# Antibody substitutions at the surface of a DUF5625 protein

A tryptophan is the most distinctive residue of the site examined here, on a DUF5625 family protein from Herbaspirillum sp. DW155. It lies in a helical region, alongside strands and loops. The binder is an antibody Fv. All structures and outcomes below are computed, with predicted complexes judged at their interface; none is measured.

Target sequence, possibly one domain of the protein: MMVKKKLRKIMALVGLAFAAKALAMEGKDEQVSGKIHESRYHTPFPLQKGGEKIDVLVRVEETDRAYGLYLIFVLKQNWPEEKKEALYRLYQGYIAWREPHKPYPVKIRLLIDSVDLKNDVHIDRLVTERSLKFSRDADNGAETWYANALFMERLPAGVYRIRLENAVAVPEIDFMTLFAFEKDNRKY

Starting Fv: VH: EVQLVESGGGLVQPGGSLRLSCAASGYNIRDYETNWVRQAPGKGLEWVGWIHGLFGKTTYAADFKRRFTFSLDTSKSTAYLQMNSLRAEDTAVYYCAKAEENYPLGSLYLDVWGQGTLVTVSS VL: DIQLTQSPSSLSASVGDRVTITCSASQDIDKHLNWYQQKPGKAPKVLIYFADNLQSGVPSRFSGSGSGTDFTLTISSLQPEDFATYYCQQPYGQTDTFGQGTKVEIK

Backbone model:
């Protein structure tokens, strides 16, 4: 099962490490029912300990586009090269394609449920493989977001409950990681 | 949208040098192989080599590794091909192409190509 | 280096014909073989990757098959826009190589 779409939408990164710590400390606020997020939503999703969860409501309005759920690895440009390489090897599994490919370090349970009765969507997946990759540099050059799609498909219009759970501890991921929800704005 | 645009081609004398540019948009050039492929008039495709933007890894076909050098300026989203000691047989259209990967299949292929830039090496 | 030999070097065909092009590798390359189409004055465009996977936006009349050393590109019903040169390519070795090309001409 292959997701073959390219993704380019990465949020600006200035100050994100500080904002991400604040959001991680408030991660439980994302369990508040009734708050419906539009496209371009992101929040900290730490992966070190295992059992971390996301539970949010999102709105899908345009049905002629795919909607993406992403895991984002946040690289800081001021890191030593060895740390940047370590992040990239966790994100991609190799530097050059001809090197041995390391398995994806995460296992993410993903649940997507329609909640407004306009449709009857239920998706339950365990994401264990990399799919799409893309990256974006912050405008100030301080950070780069490296993203993998956990999900990239069209959905009927409506409101959805998105739940993620990190199934395994990944202590090596000691840097910022984010969950993101975003409409794919590429023209087909 | 992903696009590649080559430039810098032209007429050059044998023994001369020329630098080609490959401007990329719609993706981060640092994260992918940029391949160079050339085509002499009326001939087939010939692979020149690739550069990976991350950590500057390169590979060249044997005929080019002494005379051609790849480089990359990620702030300009541009790959470069520096050609030195040019010969008449280097006359060709030069393409750059982005490599794409399919992770579950473990595949690699050239999914987006530029339009090409013509290099003519003649007296 | 891994050599790729295409057959035939050229062919003439009519609209509606079934066209088959072969590519033989000098060693086992698993399914690491791609097919490209090139029209005169244009850049190549990928049709098939990993032997038999159709690129998005490519018509379903194109298909690929094979593994190991012997590979085939098939056009089930040739259309006027399919008159072009076709190349196989392998990224498996330390260096990439292309086949010499197969020119498909209108009869």
């Amino acid at each position: 099962m292959m997701v073959k779409k390219k993704l380019r939408k990465i949020m600006a990164l200035v100050g994100l490490a500080f904002a991400a710590k604040a959001l991680a400390m408030e991660g439980k606020d994302e369990q508040v029912s009734g708050k419906i997020h539009e496209s371009r939503y992101h929040t900290p999703f730490p992966l070190q300990k295992g059992g971390e969860k996301i539970d949010v409501l999102v709105r899908v309005e345009e049905t002629d586009r795919a909607y993406g759920l992403y895991l984002i690895f946040v690289l800081k440009q001021n890191w030593p090269e060895e740390k940047k390489e370590a992040l990239y090897r966790l994100y991609q599994g190799y530097i050059a394609w001809r090197e041995p490919h390391k398995p994806y370090p995460v296992k993410i349970r993903l649940l997507i449920d329609s909640v407004d009765l306009k449709n009857d969507v239920h998706i339950d997946r365990l994401v264990t493989e990399r799919s799409l990759k893309f990256s974006r540099d912050a405008d100030n050059g301080a950070e780069t977001w490296y993203a993998n799609a956990l999900f990239m498909e069209r959905l009927p219009a409506g409101v959805y409950r998105i739940r993620l759970e990190n199934a395994v501890a990944v202590p090596e991921i000691d840097f910022m990681t984010l969950f993101a929800f975003e409409k794919d704005n590429r023209k087909y | 949208e992903v696009q590649l645009v080559e430039s810098g081609g032209g007429l050059v004398q044998p023994g001369g040098s020329l630098r080609l540019s490959c401007a990329a948009s719609g993706y981060n050039i640092r994260d992918y192989e940029t391949n160079w492929v050339r085509q002499a008039p009326g001939k087939g495709l010939e692979w020149v080599g690739w550069i990976h933007g991350l950590f500057g890894k390169t590979t060249y076909a044997a005929d080019f590794k002494r005379r051609f050098t790849f480089s990359l300026d990620t702030s300009k989203s541009t790959a470069y091909l520096q050609m030195n000691s040019l010969r008449a047989e280097d006359t060709a259209v030069y393409y750059c192409a982005k490599a794409e990967e399919n992770y579950p299949l473990g595949s690699l292929y050239l999914d987006v190509w530029g339009q090409g830039t013509l290099v003519t090496v003649s007296s | 280096d891994i050599q790729l030999t295409q057959s035939p070097s050229s062919l003439s065909a009519s609209v509606g014909d079934r066209v088959t092009i072969t590519c033989s590798a000098s060693q086992d390359i698993d399914k690491h073989l791609n097919w490209y189409q090139q029209k005169p004055g244009k850049a190549p465009k990928v049709l098939i990757y990993f032997a038999d996977n159709l690129q998005s936006g490519v018509p379903s009349r194109f298909s690929g098959s094979g593994s190991g050393t012997d590979f085939t590109l098939t056009i089930s019903s040739l259309q006027p826009e399919d008159f072009a040169t076709y190349y196989c390519q392998q990224p498996y070795g330390q260096t990439d190589t292309f086949g010499q090309g197969t020119k498909v001409e209108i009869k």

Numbering is sequential along each chain. Binder residues are labelled heavy or light, and unlabelled contact partners belong to the target. Each step modifies the incumbent, the best design so far. Initially this is the starting Fv, which the prediction cannot place reliably on the target.

## Step 1: heavy E100D/P104V

Against the incumbent, heavy E100D/P104V is predicted to give a poorer binder. Both substitutions lie in CDR-H3, where one shortens an acid and the other frees the backbone from a proline ring. Neither design docks reliably, so contacts cannot explain the decline.

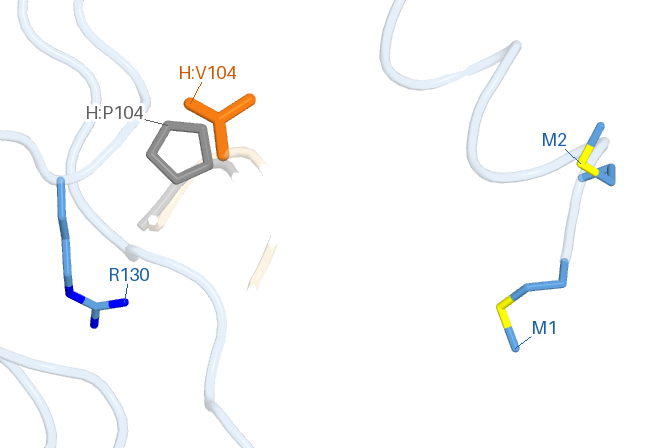
Heavy P104V near target M1, M2 and R130, with the old side chain gray, the new one orange and target residues blue. The close-ups each come from a single predicted structure, whose polar contacts are dashed; the description keeps to bonds found in a majority of the models.

## Step 2: heavy N28I/E101F/L108I

With heavy N28I/E101F/L108I, recognition of the target is expected to deteriorate. Hydrophobic side chains replace an amide in CDR-H1 and an acid in CDR-H3, while a CDR-H3 leucine becomes its β-branched isomer. The added nonpolar surface yields no defined complex.

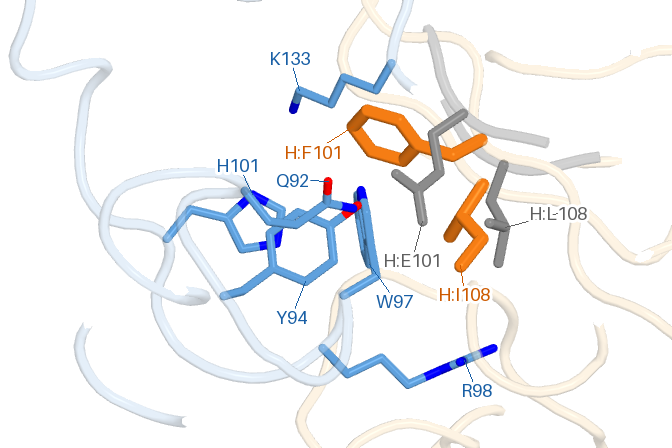
Heavy E101F and L108I with target Q92, Y94, W97, R98, H101 and K133.

## Step 3: light Y49R

As for light Y49R, the Fv ends up binding worse in the model. A framework aromatic gives way to a flexible, positively charged side chain. Placement remains uncertain, leaving the cause unknown.

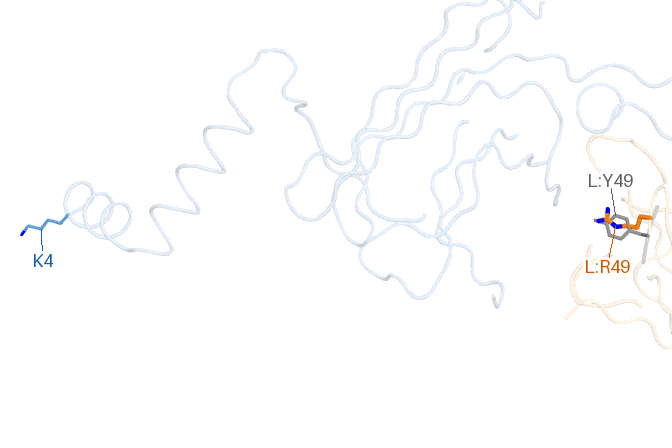
Light Y49R beside target K4.

## Step 4: heavy D31E/P104M/S107R

Heavy D31E/P104M/S107R is predicted to leave the Fv a weaker binder than the incumbent. It lengthens a CDR-H1 acid and puts two long side chains, one cationic, into CDR-H3. Their extra reach establishes no trustworthy interface.

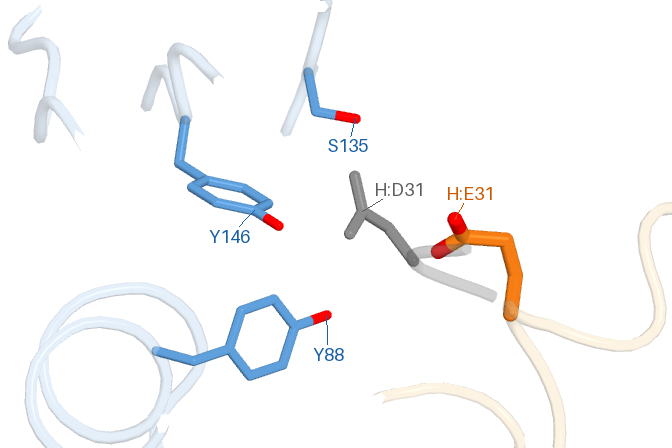
Heavy D31E with target Y88, S135 and Y146.

## Step 5: heavy K57R/E101L/L108I

Should heavy K57R/E101L/L108I be made, modelled recognition worsens. CDR-H2 keeps its positive charge, while CDR-H3 again trades an acid for a hydrophobe and takes an isoleucine. The outcome resembles step 2, but with no settled orientation it cannot be traced to a particular residue.

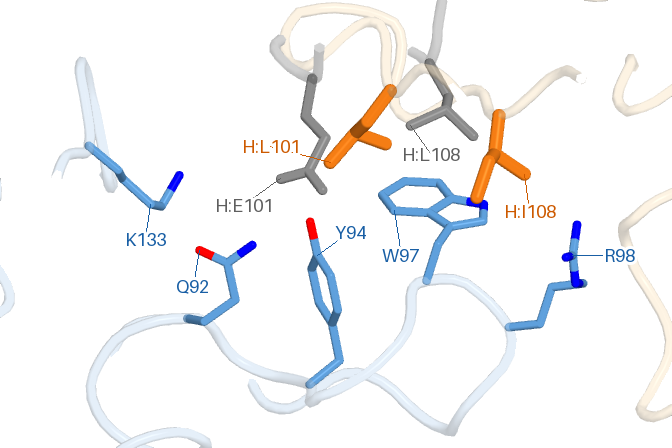
Heavy E101L and L108I among target Q92, Y94, W97, R98 and K133.

## Step 6: heavy S107R and light Q94L

With heavy S107R and light Q94L, predicted binding ends up worse. CDR-H3 gains a bulky cation and CDR-L3 exchanges an amide for a hydrocarbon. The complex is still too uncertain to interpret.

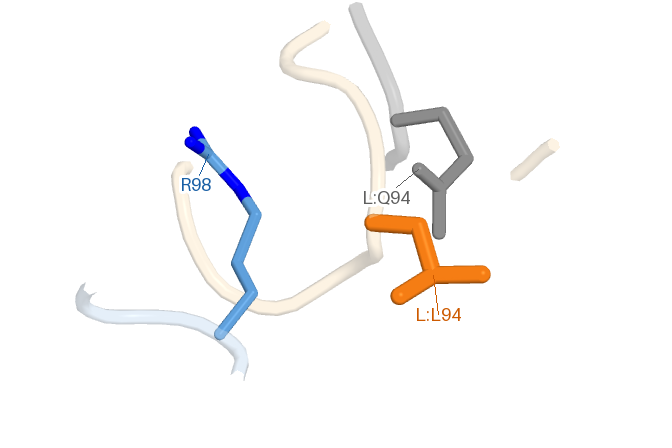
Light Q94L next to target R98.

## Step 7: heavy E33S

Relative to the incumbent, heavy E33S gives a poorer predicted binder. A small hydroxyl replaces a CDR-H1 carboxylate. This isolated substitution suggests that the acid is preferable here, although neither model is reliable enough to identify its partner.

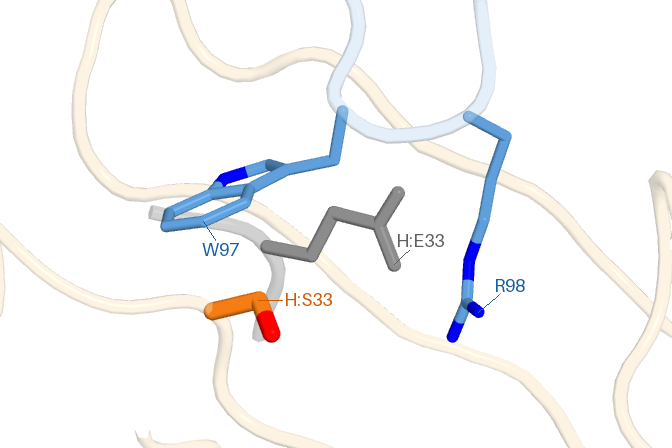
Heavy E33S near target W97 and R98.

## Step 8: heavy H52L

Should heavy H52L be made, recognition is predicted to improve greatly. The Fv now adopts a well-defined position, with the new CDR-H2 leucine against target I95. A nonpolar side chain plausibly suits this hydrophobic helix surface better than the polar imidazole does.

In this complex, heavy F55 lies against K84, E85, Y88 and I95, heavy L108 meets W97, and heavy R30 reaches the strand bearing S135 and D137. The gain belongs to H52L alone, and this design becomes the incumbent.

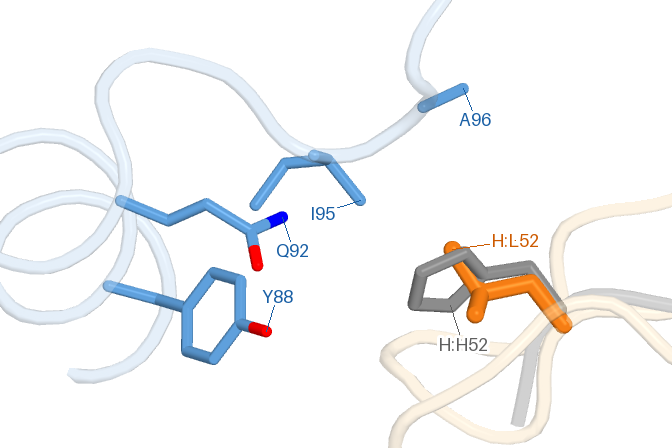
Heavy H52L with target Y88, Q92, I95 and A96.

## Step 9: heavy R30S/L108I

As for heavy R30S/L108I, the Fv is expected to bind far worse. In the incumbent, heavy R30 of CDR-H1 forms a hydrogen bond with S135 and a salt bridge with D137, and heavy L108 rests against W97. The variant no longer docks convincingly. Serine has neither the reach nor the charge of arginine, a likely cause, but the altered branching at heavy 108 may contribute.

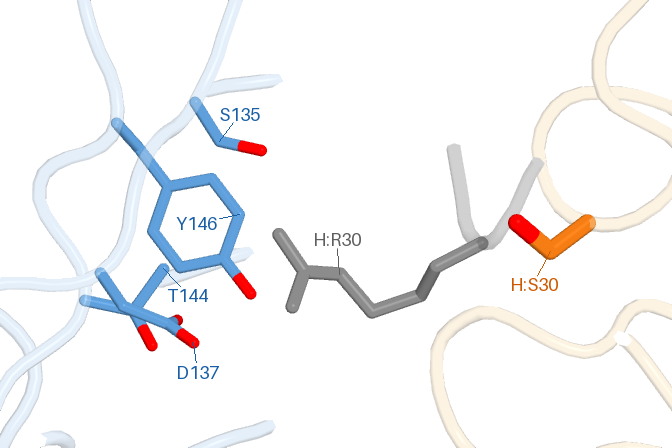
Heavy R30S with target S135, D137, T144 and Y146.

## Step 10: heavy F55M/L108H

Against the incumbent, heavy F55M/L108H is predicted to produce a much poorer binder. The defined complex disappears, and with it the contacts of heavy F55 in CDR-H2 with K84, E85, Y88 and I95, and of heavy L108 with W97. Methionine lacks a flat ring to lay along the helix, and histidine adds polarity to a nonpolar contact. Either could be responsible.

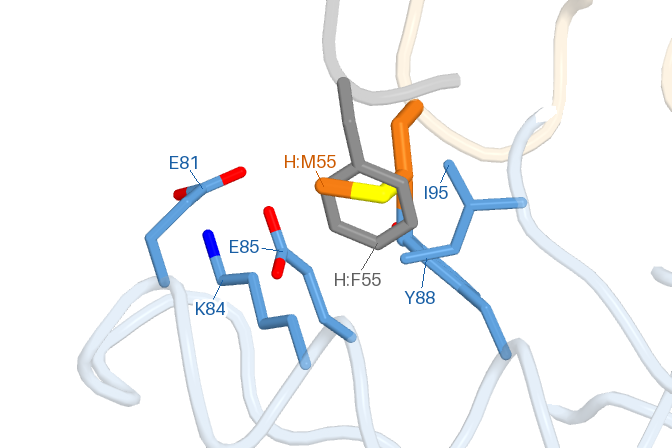
Heavy F55M with target E81, K84, E85, Y88 and I95.

## Step 11: heavy L52F/L108V

With heavy L52F/L108V, computed recognition deteriorates sharply. The two leucines contact I95 and W97, respectively, whereas the variant has no dependable placement. Both replacements are hydrophobic, so shape probably matters: phenylalanine may crowd the helix, or valine may fall short of the tryptophan.

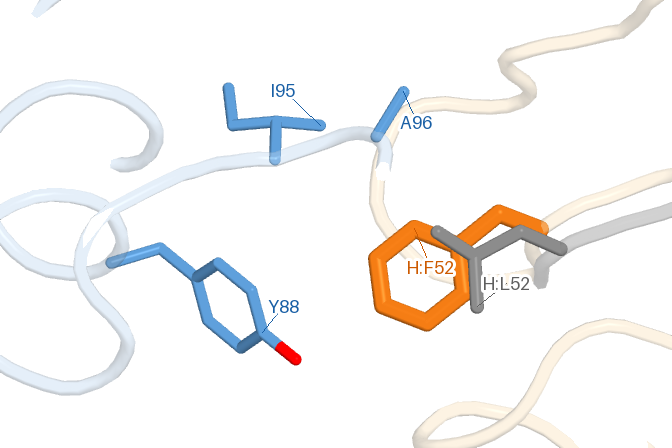
Heavy L52F beside target Y88, I95 and A96.

## Step 12: heavy L54G/Y103F/P104E

After heavy L54G/Y103F/P104E, the Fv ends up binding better in the prediction. Heavy Y103 in CDR-H3 hydrogen-bonds to Q92 and lies against Q92, R130 and K133. Lacking the hydroxyl, heavy F103 instead runs along E129, R130, S131, L132 and K133. Heavy 104 only grazes E129 as either residue, and glycine at heavy 54 gives up most of the leucine's contact with Y88.

The Fv shifts. Heavy R30 gains contact with Y146, and heavy D31 meets and hydrogen-bonds to Y91, while heavy L52 leaves I95 and heavy F55 leaves K84 and I95. Better seating along the strand may outweigh these losses, though no substitution can be credited separately. All three pass into the new incumbent.

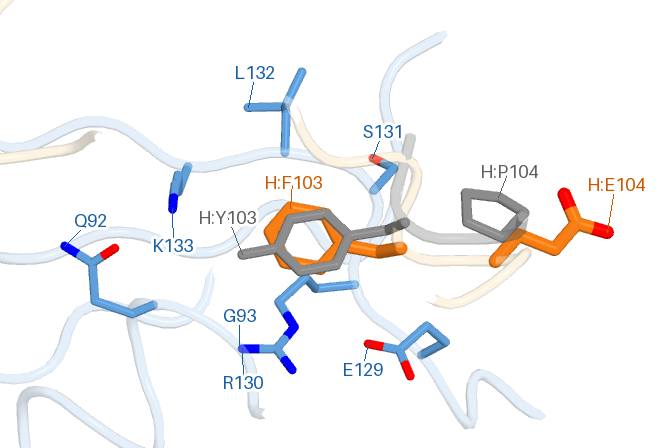
Heavy Y103F and P104E with target Q92, G93 and E129 through K133.

## Step 13: heavy K57N and light Y92F

Heavy K57N with light Y92F is predicted to leave binding essentially unchanged. Asparagine at heavy 57 in CDR-H2 preserves the contact with W97, suggesting that the charge is dispensable. In CDR-L3, light Y92 touches P100 and hydrogen-bonds to target H101, whereas phenylalanine merely brushes R98.

Heavy F55 also loses W97. Possible compensation comes from heavy D31 meeting S135, heavy L52 meeting Y88, and heavy Y32 hydrogen-bonding to the K133 backbone. The incumbent is retained.

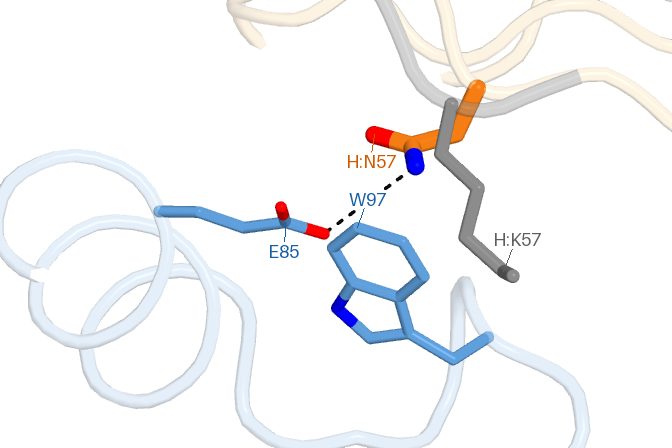
Heavy K57N with target E85 and W97.

## Step 14: heavy R30N/S107V and light D30P

Should heavy R30N/S107V and light D30P be made, recognition is expected to fall steeply. Asparagine at heavy 30 loses the arginine's hydrogen bond to S135, salt bridge to D137 and contact with Y146, and its backbone hydrogen bond moves from Q92 to Y88. Heavy 107 stays marginal to I95, and light 30 in CDR-L1 has no persistent partner in either form.

Light Y92 also leaves P100. New hydrogen bonds from heavy N28, Y32 and G53 do not rescue the design. As in step 9, arginine loss is the likeliest explanation, but it is not isolated.

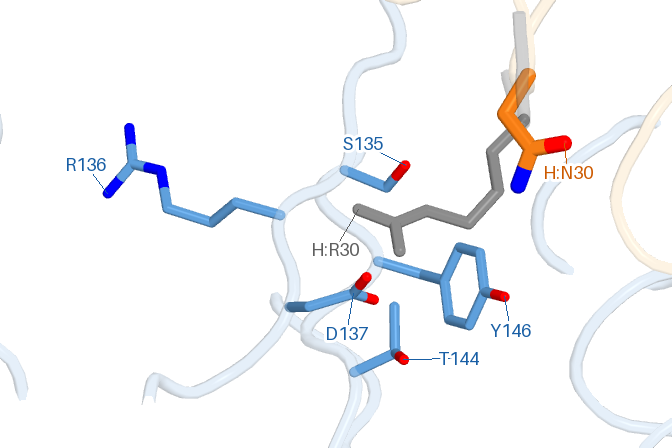
Heavy R30N with target S135, R136, D137, T144 and Y146.

## Step 15: heavy F103L/E104Y and light Y92M

As for heavy F103L/E104Y with light Y92M, modelled binding ends up far worse. Leucine at heavy 103 keeps E129 and R130 and picks up I95, but releases S131, L132 and K133. Heavy Y104 and light M92 find no stable partners, forfeiting a faint contact with E129 and the links to P100 and H101.

Around R98, light D96 loses a salt bridge while heavy L108, light G93 and light Q94 gain contacts. Because step 13 tolerates disruption at light 92, reduced coverage of the strand by heavy 103 is the more plausible cause.

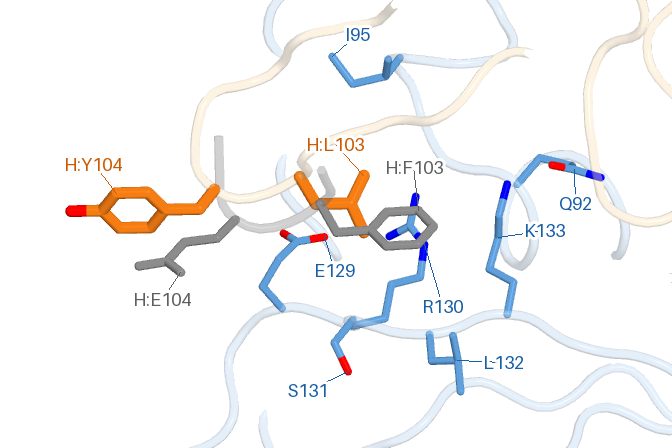
Heavy F103L and E104Y with target Q92, I95 and E129 through K133.

## Step 16: heavy Y32W and light G93W

Against the incumbent, heavy Y32W with light G93W is predicted to give a better binder. Heavy 32 in CDR-H1 stays against K133, where the larger indole may better cover the lysine's aliphatic stem. Light 93 in CDR-L3 remains peripheral, skimming P100 instead of R98.

Heavy D31 gains contact with S135, heavy F55 regains K84, and the heavy G53 backbone hydrogen-bonds to Y88. Heavy F55 loses W97, and the salt bridge from light D96 to R98 breaks. The benefit may be partly indirect and cannot be assigned to either tryptophan. Both are carried forward.

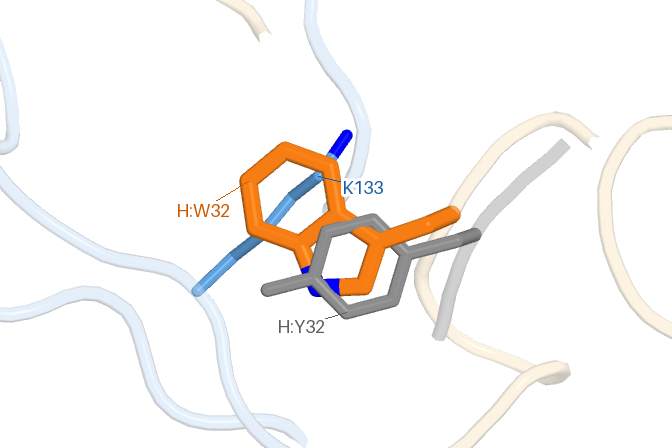
Heavy Y32W against target K133.

## Step 17: heavy L52K/F103P

With heavy L52K/F103P, predicted recognition deteriorates severely. Heavy L52 now contacts Y88, Q92 and W97, of which lysine retains only Y88. Proline at heavy 103 gives up the whole stretch from E129 to K133. Backbone hydrogen bonds from heavy D31 to K133 and heavy G53 to Y88 vanish, as does the contact of heavy E101 with I95.

A new hydrogen bond from heavy N28 to the S135 backbone and the restored light D96 salt bridge do not compensate. A charge on the nonpolar helix face and the missing ring probably both contribute.

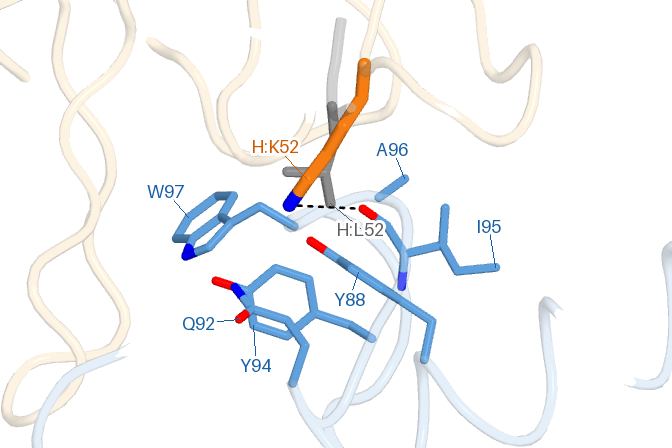
Heavy L52K with target Y88, Q92 and Y94 through W97.

## What the predictions favor

The best design is that of step 16, carrying heavy Y32W/H52L/L54G/Y103F/P104E and light G93W. Its modelled interface is well defined, and it is predicted to bind far better than the starting Fv.

Final sequence: VH: EVQLVESGGGLVQPGGSLRLSCAASGYNIRDWETNWVRQAPGKGLEWVGWILGGFGKTTYAADFKRRFTFSLDTSKSTAYLQMNSLRAEDTAVYYCAKAEENFELGSLYLDVWGQGTLVTVSS VL: DIQLTQSPSSLSASVGDRVTITCSASQDIDKHLNWYQQKPGKAPKVLIYFADNLQSGVPSRFSGSGSGTDFTLTISSLQPEDFATYYCQQPYWQTDTFGQGTKVEIK

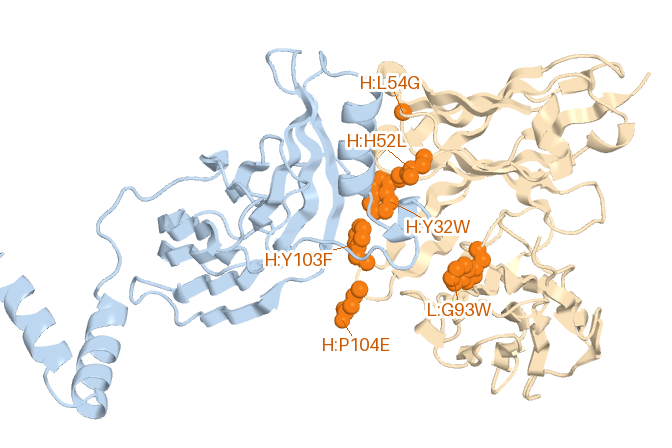
The final complex, with the target pale blue, the binder pale orange and side chains that differ from the start as orange spheres.

On the helical surface, the predictions favor well-fitted nonpolar side chains. Leucine at heavy 52, the only isolated improvement, contacts Y88, Q92 and W97. Phenylalanine at heavy 55 covers K84, E85 and Y88, and leucine at heavy 108 meets I95.

Along the strand, they favor aromatic rings: phenylalanine at heavy 103 spanning E129 to K133, and tryptophan at heavy 32 against K133. Heavy D31 adds hydrogen bonds to Y91 and S135. Complementary charges complete the interface, with heavy R30 paired to D137, heavy E101 to K133 and heavy E33 to R98. Heavy 57 and light 92 appear more tolerant, accepting asparagine and phenylalanine together.

The changes to avoid are a polar, charged or bulkier residue at heavy 52, a short neutral one at heavy 30, loss of the ring at heavy 55 or 103, loss of the acid at heavy 33 or 101, and replacement of heavy L108. Most of these warnings rest on combined substitutions, so the contribution of each position remains an inference.